Interviewer: The target is a histidine kinase from Flavobacteriaceae, possibly just one domain of it: MENNHTTLSRPRKIEKLHWHIQHWKSDLQFLEDEIIFVEQLLNSNIFESNKSGMSDKLEDYLTRLATFNDRKTKVRLLISKHENQLGTVMESTNDNVITDFHHRHDDLELEVLDCTDNFKSLKAEIFNFVSGILKNRKSNTD

The starting binder is a nanobody, numbered sequentially along its chain: DVQLVESGGGLVQPGGSLRLSCAASESISEILQIAWYRQGPGEQRELVAVIGRKQRQIYADSVKGRFTISRDNAKNMVYLLMSNLRPEDTAVYYCNRGAGYPWGQGTQVTVSS

Folding the sequences together gives this model.
Amino acid sequence: MENNHTTLSRPRKIEKLHWHIQHWKSDLQFLEDEIIFVEQLLNSNIFESNKSGMSDKLEDYLTRLATFNDRKTKVRLLISKHENQLGTVMESTNDNVITDFHHRHDDLELEVLDCTDNFKSLKAEIFNFVSGILKNRKSNTD
Amino acid sequence: DVQLVESGGGLVQPGGSLRLSCAASESISEILQIAWYRQGPGEQRELVAVIGRKQRQIYADSVKGRFTISRDNAKNMVYLLMSNLRPEDTAVYYCNRGAGYPWGQGTQVTVSS
């Protein structure tokens, strides 16, 4: 890019919007795959579930994952609606339509980033918890 | 391996009530959580309510105060009591253990005058 904010031609600006949308879709698909993996991990037999403290923590993580998965699904819908509107913007000569689309695009980009960042934080918390359990099991068997 | 089967859907007027049932093929006493989801026409499936093994309940904002999830481990059943139903509650309702588990056929709820 020659200038980050003001010098892109209209066709290149629209192409960049499309590129962002495709990457957001890919990012959310990866999140979906990770959520499935983490839920299966938390439901696995490696946990001794007869202790109330461990059961409470597992339940809390599973609830937070379900709530997050619901948010991810809503963000995916917003991306799909935004992508459908891009066709109209590509054919428009009205600067207000184009400017309004760019504003919505920026807002959605922030929402996608917040969504992915919140998941990374939750995942890290869960993996630290699981890692501690696995180290204890390894220590007891050696 | 546990199959969950939804039932109890139907046609109901706005303001009405309906109880959905989720029957499990095996014991649910060790299942950490079960949830209800719904999918409206042309929409993505969305979370409605969650119930944990220790009876912790969480609701979507859109249904809070109107819907009640409950769990009967002795009968291997999870229920969704829906009250003060609105047209926007029209959807196929599903119960599931989470994103990595297979979905059932669901049960249709239609709220229409």
């Amino acid at each position: 890019m020659e200038n980050n904010h003001t010098t892109l031609s209209r066709p290149r600006k629209i192409e960049k919007l499309h590129w962002h949308i495709q990457h957001w879709k890919s990012d959310l698909q990866f999140l979906e795959d990770e959520i499935i993996f983490v839920e299966q991990l938390l439901n696995s037999n490696i946990f001794e579930s007869n202790k109330s403290g461990m059961s409470d923590k597992l339940e809390d993580y599973l609830t937070r994952l379900a709530t997050f998965n619901d948010r991810k699904t809503k963000v995916r819908l917003l991306i799909s609606k935004h992508e459908n509107q891009l066709g109209t913007v590509m054919e428009s000569t009205n600067d207000n339509v184009i400017t309004d689309f760019h504003h919505r695009h920026d807002d959605l980009e922030l929402e996608v980033l917040d969504c992915t960042d919140n998941f990374k934080s939750l995942k890290a918390e869960i993996f630290n918890f699981v890692s501690g359990i696995l180290k204890n099991r390894k220590s007891n068997t050696d | 391996d546990v199959q969950l089967v939804e039932s109890g859907g139907g046609l109901v007027q706005p303001g009405g009530s309906l109880r959905l049932s989720c029957a499990a093929s095996e014991s649910i006493s060790e299942i950490l959580q079960i949830a209800w989801y719904r999918q409206g026409p042309g929409e993505q499936r969305e979370l409605v309510a969650v119930i944990g093994r220790k009876q912790r309940q969480i609701y979507a904002d859109s249904v809070k105060g109107r819907f009640t999830i409950s769990r009967d481990n002795a009968k291997n059943m999870v229920y969704l009591l829906m009250s003060n139903l609105r047209p926007e509650d029209t959807a196929v309702y599903y119960c599931n253990r989470g994103a990595g588990y297979p979905w059932g056929q669901g049960t249709q709820v239609t709220v229409s005058s």

All structures and binding outcomes here are computed, by scoring modelled interfaces, rather than measured.

What happens when the binder takes Lys54→His in CDR2 and Ala99→Tyr in CDR3?

Designer: That variant is predicted to bind much more weakly. In the parent sequence, Lys54 forms a salt bridge with the target's Asp56, and Ala99 makes a backbone hydrogen bond with the target's Glu39. The variant has no reliable modelled pose. Histidine is shorter than lysine and mostly uncharged, while tyrosine needs far more room than alanine, so either could be responsible.

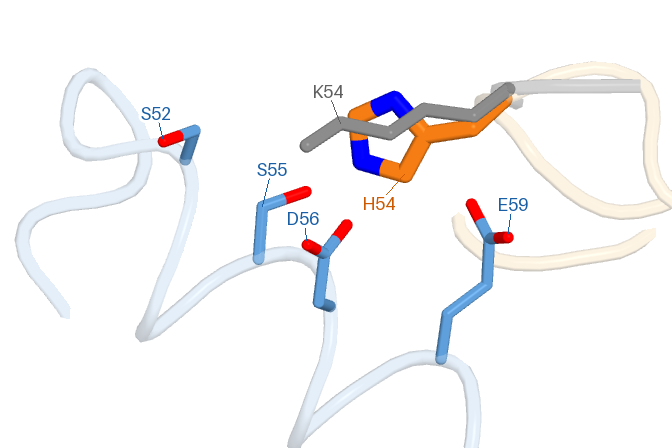
Lys54→His laid onto the parent's pose near the target's Asp56 and Glu59, with the old side chain gray, the new one orange and target residues blue. Only one of the repeated predictions is pictured each time, with dashes for its possible hydrogen bonds; the text follows the consensus of the predictions, so the two can differ.

Interviewer: What about Arg56→Gly, in CDR2?

Designer: It is predicted to be very damaging. Arg56 pairs with the target's Asp60, and without it the binder cannot be placed with confidence. Glycine removes the positive charge and may also loosen the loop.

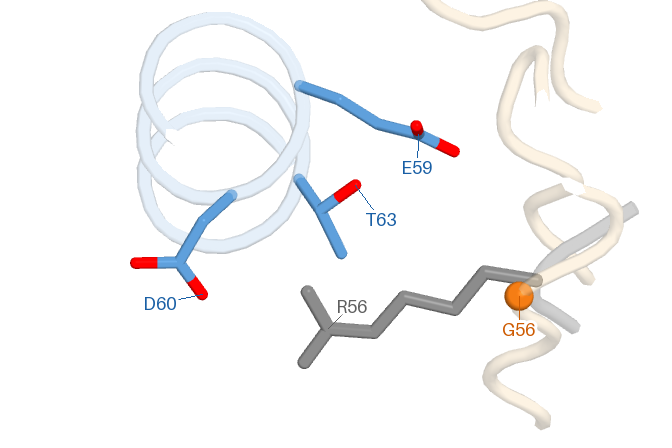
Arg56→Gly beside the target's Glu59, Asp60 and Thr63.

Interviewer: And Arg97→His, in CDR3?

Designer: This is a far poorer predicted binder, with no dependable pose. Arg97 only grazes the target's Asn43, so its contacts don't explain the loss. It might support the loop's shape or supply useful charge near an acidic surface.

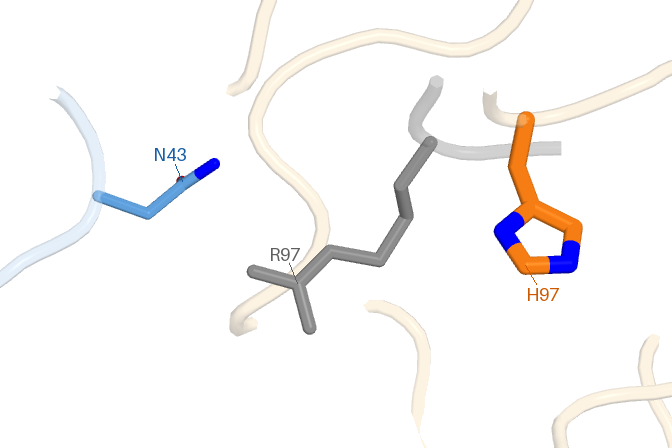
Arg97→His near the target's Asn43.

Interviewer: How do Arg53→Gln and Lys54→Asn fare together in CDR2?

Designer: The variant is greatly inferior by the score. In the parent, Arg53 hydrogen-bonds to the target's Ser55, Lys54 pairs with its Asp56, and both make backbone hydrogen bonds with its Glu59. The variant's placement is uncertain. Shedding positive charge opposite acidic residues is a plausible cause, though I can't separate the substitutions.

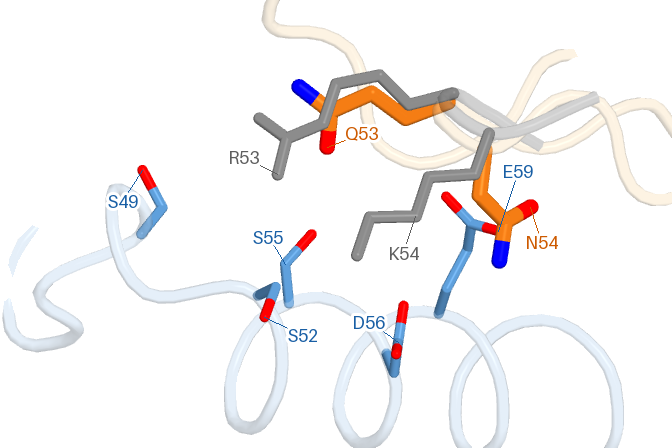
Arg53→Gln and Lys54→Asn laid onto the parent's pose by the target's Ser55, Asp56 and Glu59.

Interviewer: What does Gly100→Ser do in CDR3?

Designer: It is predicted to make binding much tighter. Glycine merely skims the target's Ile36, Glu39 and Gln40. Serine hydrogen-bonds to Glu39 through both backbone and side chain, and rests against Gln40. A small hydroxyl suits a carboxylate partner, and serine may also steady the loop. This becomes the parent sequence.

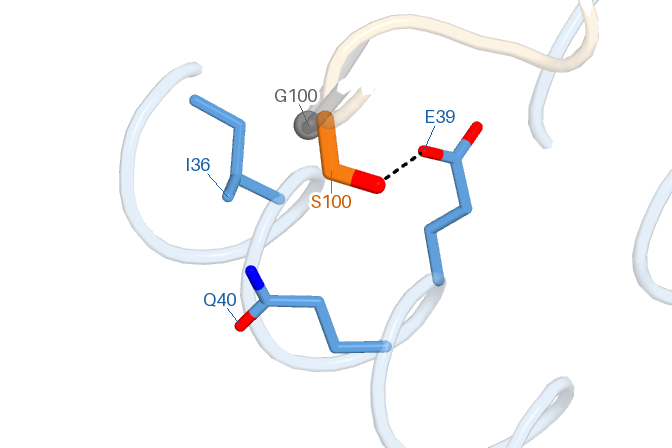
Gly100→Ser beside the target's Ile36, Glu39 and Gln40.

Interviewer: Next, Leu32→Asn in CDR1 with Gly98→Tyr in CDR3?

Designer: The pair is predicted to be severely damaging. Leu32 nestles against the target's Leu58 and Leu62, while Gly98 hardly meets its Glu39. No credible pose emerges for the variant. Asparagine is a poor match for leucines, and tyrosine may crowd the loop, but their shares are unknown.

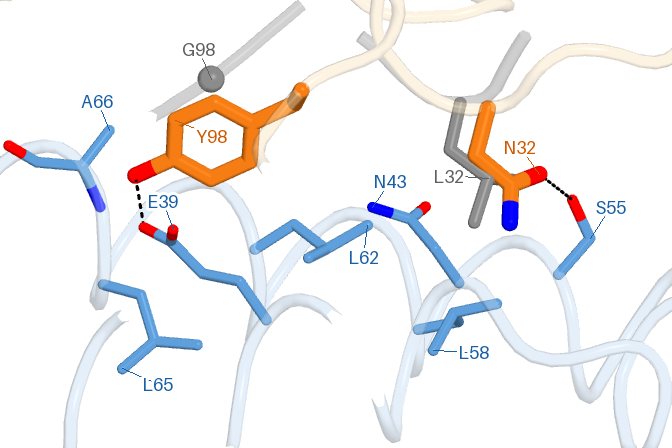
Leu32→Asn and Gly98→Tyr with the target's Glu39, Leu58 and Leu62.

Interviewer: How about Lys54→Arg?

Designer: Predicted binding is essentially unchanged. Arginine keeps the salt bridge to the target's Asp56 and the backbone hydrogen bond with Glu59, and lies more closely against Asp56. Either long, positive side chain seems to serve. The parent keeps lysine.

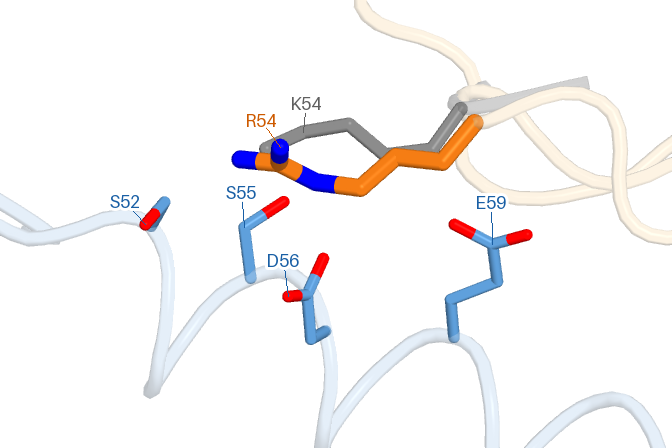
Lys54→Arg opposite the target's Asp56 and Glu59.

Interviewer: And Gly52→Thr, in CDR2?

Designer: That gives a better predicted binder. Glycine scarcely reaches the target's Glu59, whereas threonine presses against it and forms a hydrogen bond. The binder's Arg53 also gains a salt bridge to Glu59, and Lys54 settles against it. The hydroxyl appears to help gather the loop around this carboxylate. Thr52 is carried forward.

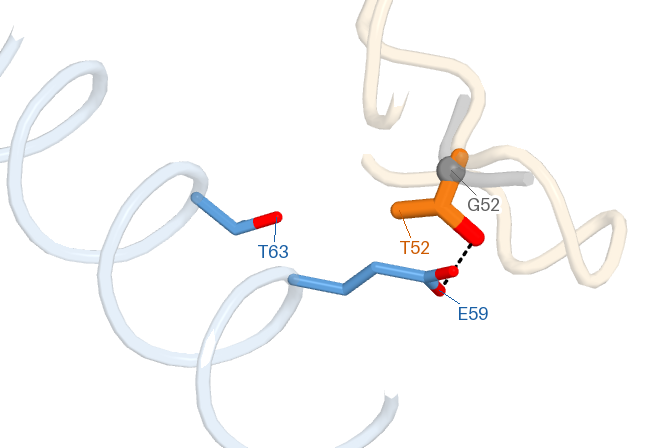
Gly52→Thr near the target's Glu59 and Thr63.

Interviewer: With Thr52 present, what does Lys54→Arg do?

Designer: It is predicted to be tolerated, with no real gain. Both side chains lie along the target's Asp56 and Glu59 and pair with Asp56. Arginine adds a backbone hydrogen bond with Glu59, apparently to little effect, so lysine stays.

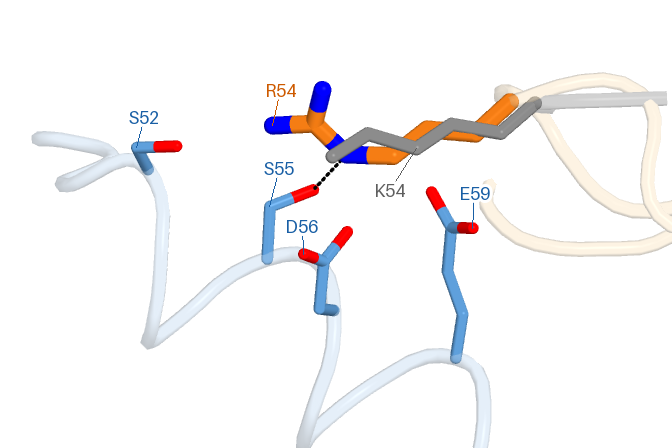
Lys54→Arg with the target's Ser55, Asp56 and Glu59.

Interviewer: What of Leu32→Phe combined with Ala99→Tyr?

Designer: By the score, the variant is far inferior. Phenylalanine retains leucine's contacts with the target's Leu58, Glu59 and Leu62 and also reaches Ser55. Tyrosine preserves the backbone hydrogen bond with the target's Glu39. Elsewhere, the binder's Arg53 and Lys54 gain backbone bonds with Glu59 and its Tyr101 meets the target's Asn43, while framework Gln44 leaves the target's Thr73. These contacts don't account for so large a drop. The rings may strain the fit, but neither can be singled out.

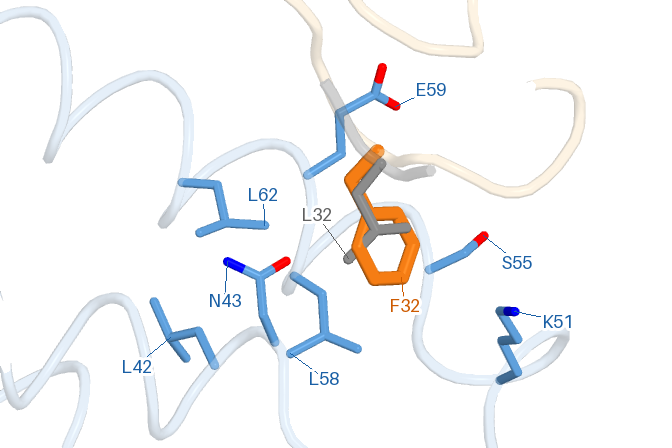
Leu32→Phe near the target's Ser55, Leu58, Glu59 and Leu62.

Interviewer: And Gln33→Leu in CDR1 together with Ala99→Val?

Designer: This variant is predicted to bind more tightly. Leucine gives up glutamine's hydrogen bonds to the target's Leu62 backbone and Thr63, and makes nonpolar contact with both residues. Valine keeps the backbone bond with the target's Glu39 and reaches Asn69. The binder's framework Leu47 also meets the target's Ala66, Lys54 gains a backbone bond with Glu59, and Ser100 hydrogen-bonds to Gln40. A snugger overall fit may explain the gain, though neither substitution can claim it alone. Both enter the parent sequence.

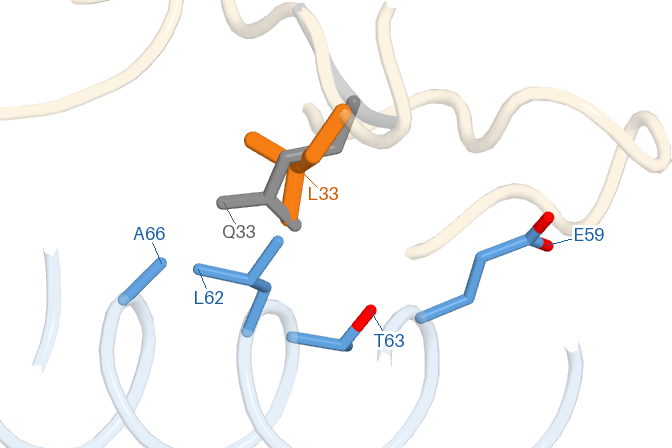
Gln33→Leu beside the target's Leu62, Thr63 and Ala66.

Interviewer: What is the effect of Arg53→Ile?

Designer: The score puts it about level with the parent. Arginine's hydrogen bond to the target's Ser55 and salt bridge to Glu59 give way to only glancing contact, and the binder's Leu32 slips off Glu59. The contacts would suggest a loss, so perhaps these polar bonds contribute little in competition with water. Arg53 is retained.

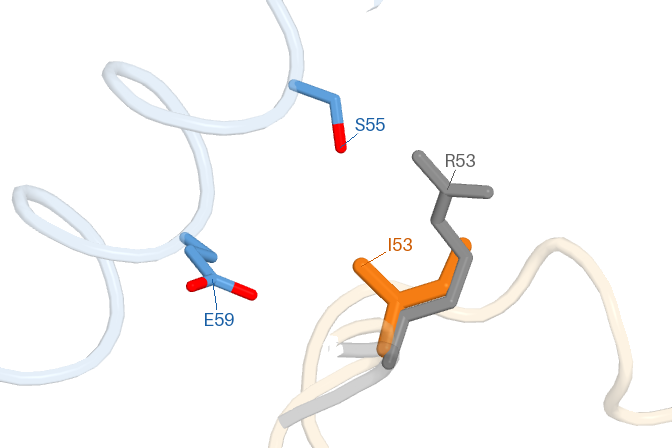
Arg53→Ile by the target's Ser55 and Glu59.

Interviewer: What about Leu33→Asp?

Designer: Binding is predicted to be much weaker. Leucine sits against the target's Leu62 and Thr63, and with aspartate there is no trustworthy pose. A carboxylate is probably costly to bury there, especially near the target's acidic Glu59. Neutral glutamine was accommodated earlier, which points to charge more than polarity alone.

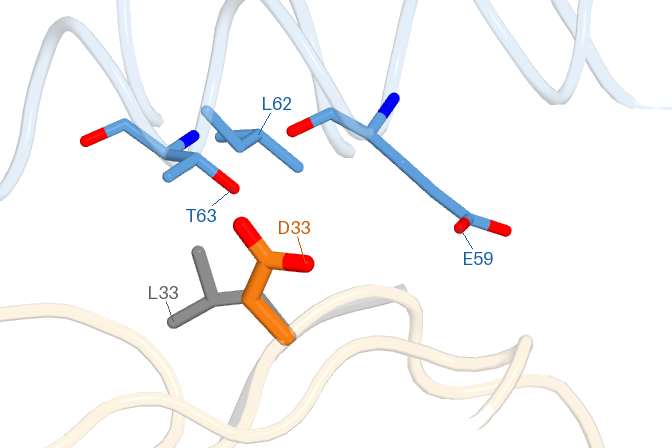
Leu33→Asp laid onto the parent's pose near the target's Glu59, Leu62 and Thr63.

Interviewer: How does Leu32→Ser with Arg53→Asn turn out?

Designer: It is a much poorer predicted binder. In the parent, Leu32 covers the target's Leu58, Glu59 and Leu62, while Arg53 bonds to Ser55 and Glu59. The variant finds no convincing placement. Lost hydrophobic contact is a reasonable suspect, since position 53 tolerated isoleucine, but asparagine need not behave the same way.

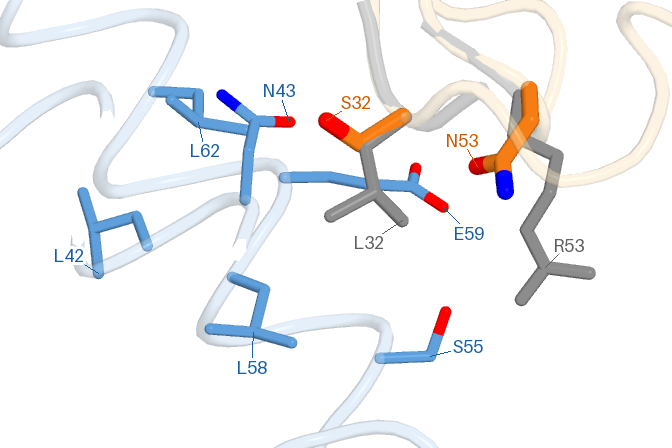
Leu32→Ser and Arg53→Asn laid onto the parent's pose by the target's Ser55, Leu58, Glu59 and Leu62.

Interviewer: And Lys54→Arg, now that the parent carries Leu33 and Val99?

Designer: Again it is predicted to be neutral. Arginine reproduces lysine's contacts with the target's Asp56 and Glu59, including the salt bridge, which suggests that the shared charge and reach are what matter. Lysine remains.

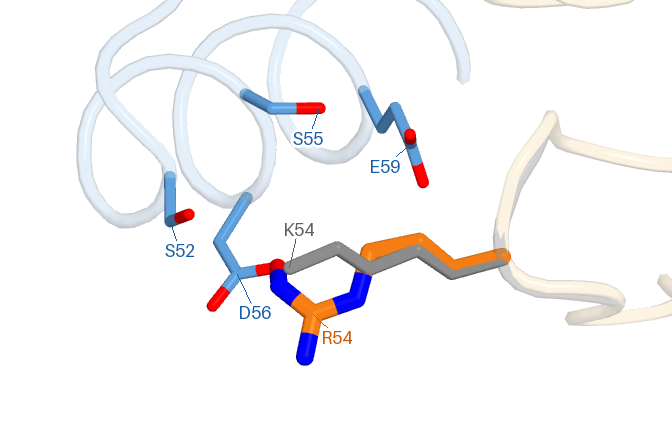
Lys54→Arg facing the target's Asp56 and Glu59.

Interviewer: What does Ser100→Tyr do?

Designer: The variant is predicted to bind more weakly. Tyrosine still touches the target's Ile36 and keeps the backbone bond with Glu39, but serine's side-chain hydrogen bonds to Glu39 and Gln40 disappear. The binder's Leu47 also loses the target's Ala66. Tyrosine's hydroxyl probably sits too far from the backbone to replace serine's.

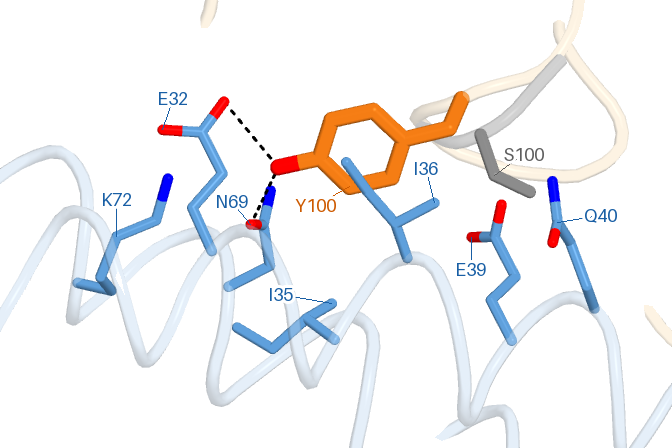
Ser100→Tyr among the target's Ile36, Glu39 and Gln40.

Interviewer: And Leu32→Ser on its own?

Designer: It is inferior by the score. Serine loses the target's Leu58 and only brushes Glu59 and Leu62. Farther away, the binder's Leu47 loses Ala66, Lys54 its backbone bond with Glu59, and Ser100 its bond to Gln40. Leucine therefore seems to help seat the whole binder. The drop is smaller than when Arg53→Asn accompanied it, suggesting that asparagine added harm.

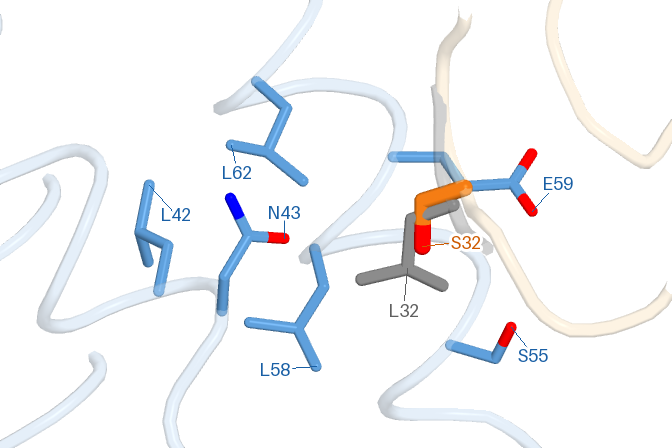
Leu32→Ser opposite the target's Leu58, Glu59 and Leu62.

Interviewer: Which design comes out best overall?

Designer: The one carrying Gln33→Leu, Gly52→Thr, Ala99→Val and Gly100→Ser. It is predicted to bind much more tightly than the starting nanobody, with a confidently modelled interface.

Its sequence is: DVQLVESGGGLVQPGGSLRLSCAASESISEILLIAWYRQGPGEQRELVAVITRKQRQIYADSVKGRFTISRDNAKNMVYLLMSNLRPEDTAVYYCNRGVSYPWGQGTQVTVSS

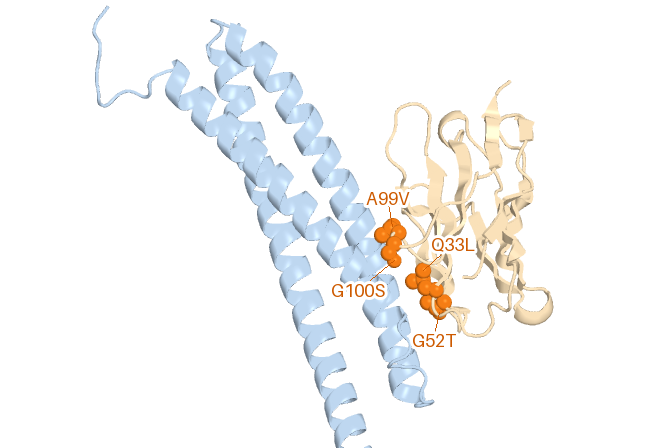
The final complex, with the target pale blue, the binder pale orange and side chains that differ from the start as orange spheres.

Interviewer: So what does this target want from a binder?

Designer: The predictions favor a binder that matches both the acidic and the nonpolar parts of this helical surface. In CDR2, that means lysine or arginine at position 54 for the target's Asp56, and arginine at 56 for its Asp60. Position 53 accepts isoleucine despite the lost salt bridge. Small hydroxyl side chains are favored at 52 and 100, with threonine facing the target's Glu59 and serine facing its Glu39 and Gln40.

In CDR1, the predictions favor leucine at 32 against the target's Leu58 and Leu62. Leucine at 33, against Leu62 and Thr63, and valine at 99, near Glu39 and Asn69, are supported as a pair. The binder's Gln44, Leu47 and Tyr101 complete the modelled interface, though they were never varied, and Arg97 seems worth keeping despite its slight contact.

The predictions argue against serine at 32, aspartate at 33, tyrosine at 100, and stripping the positive side chain from 56. Neutral residues at 54 and aromatic rings at 32, 98 or 99 also look risky, although they appeared only alongside other substitutions.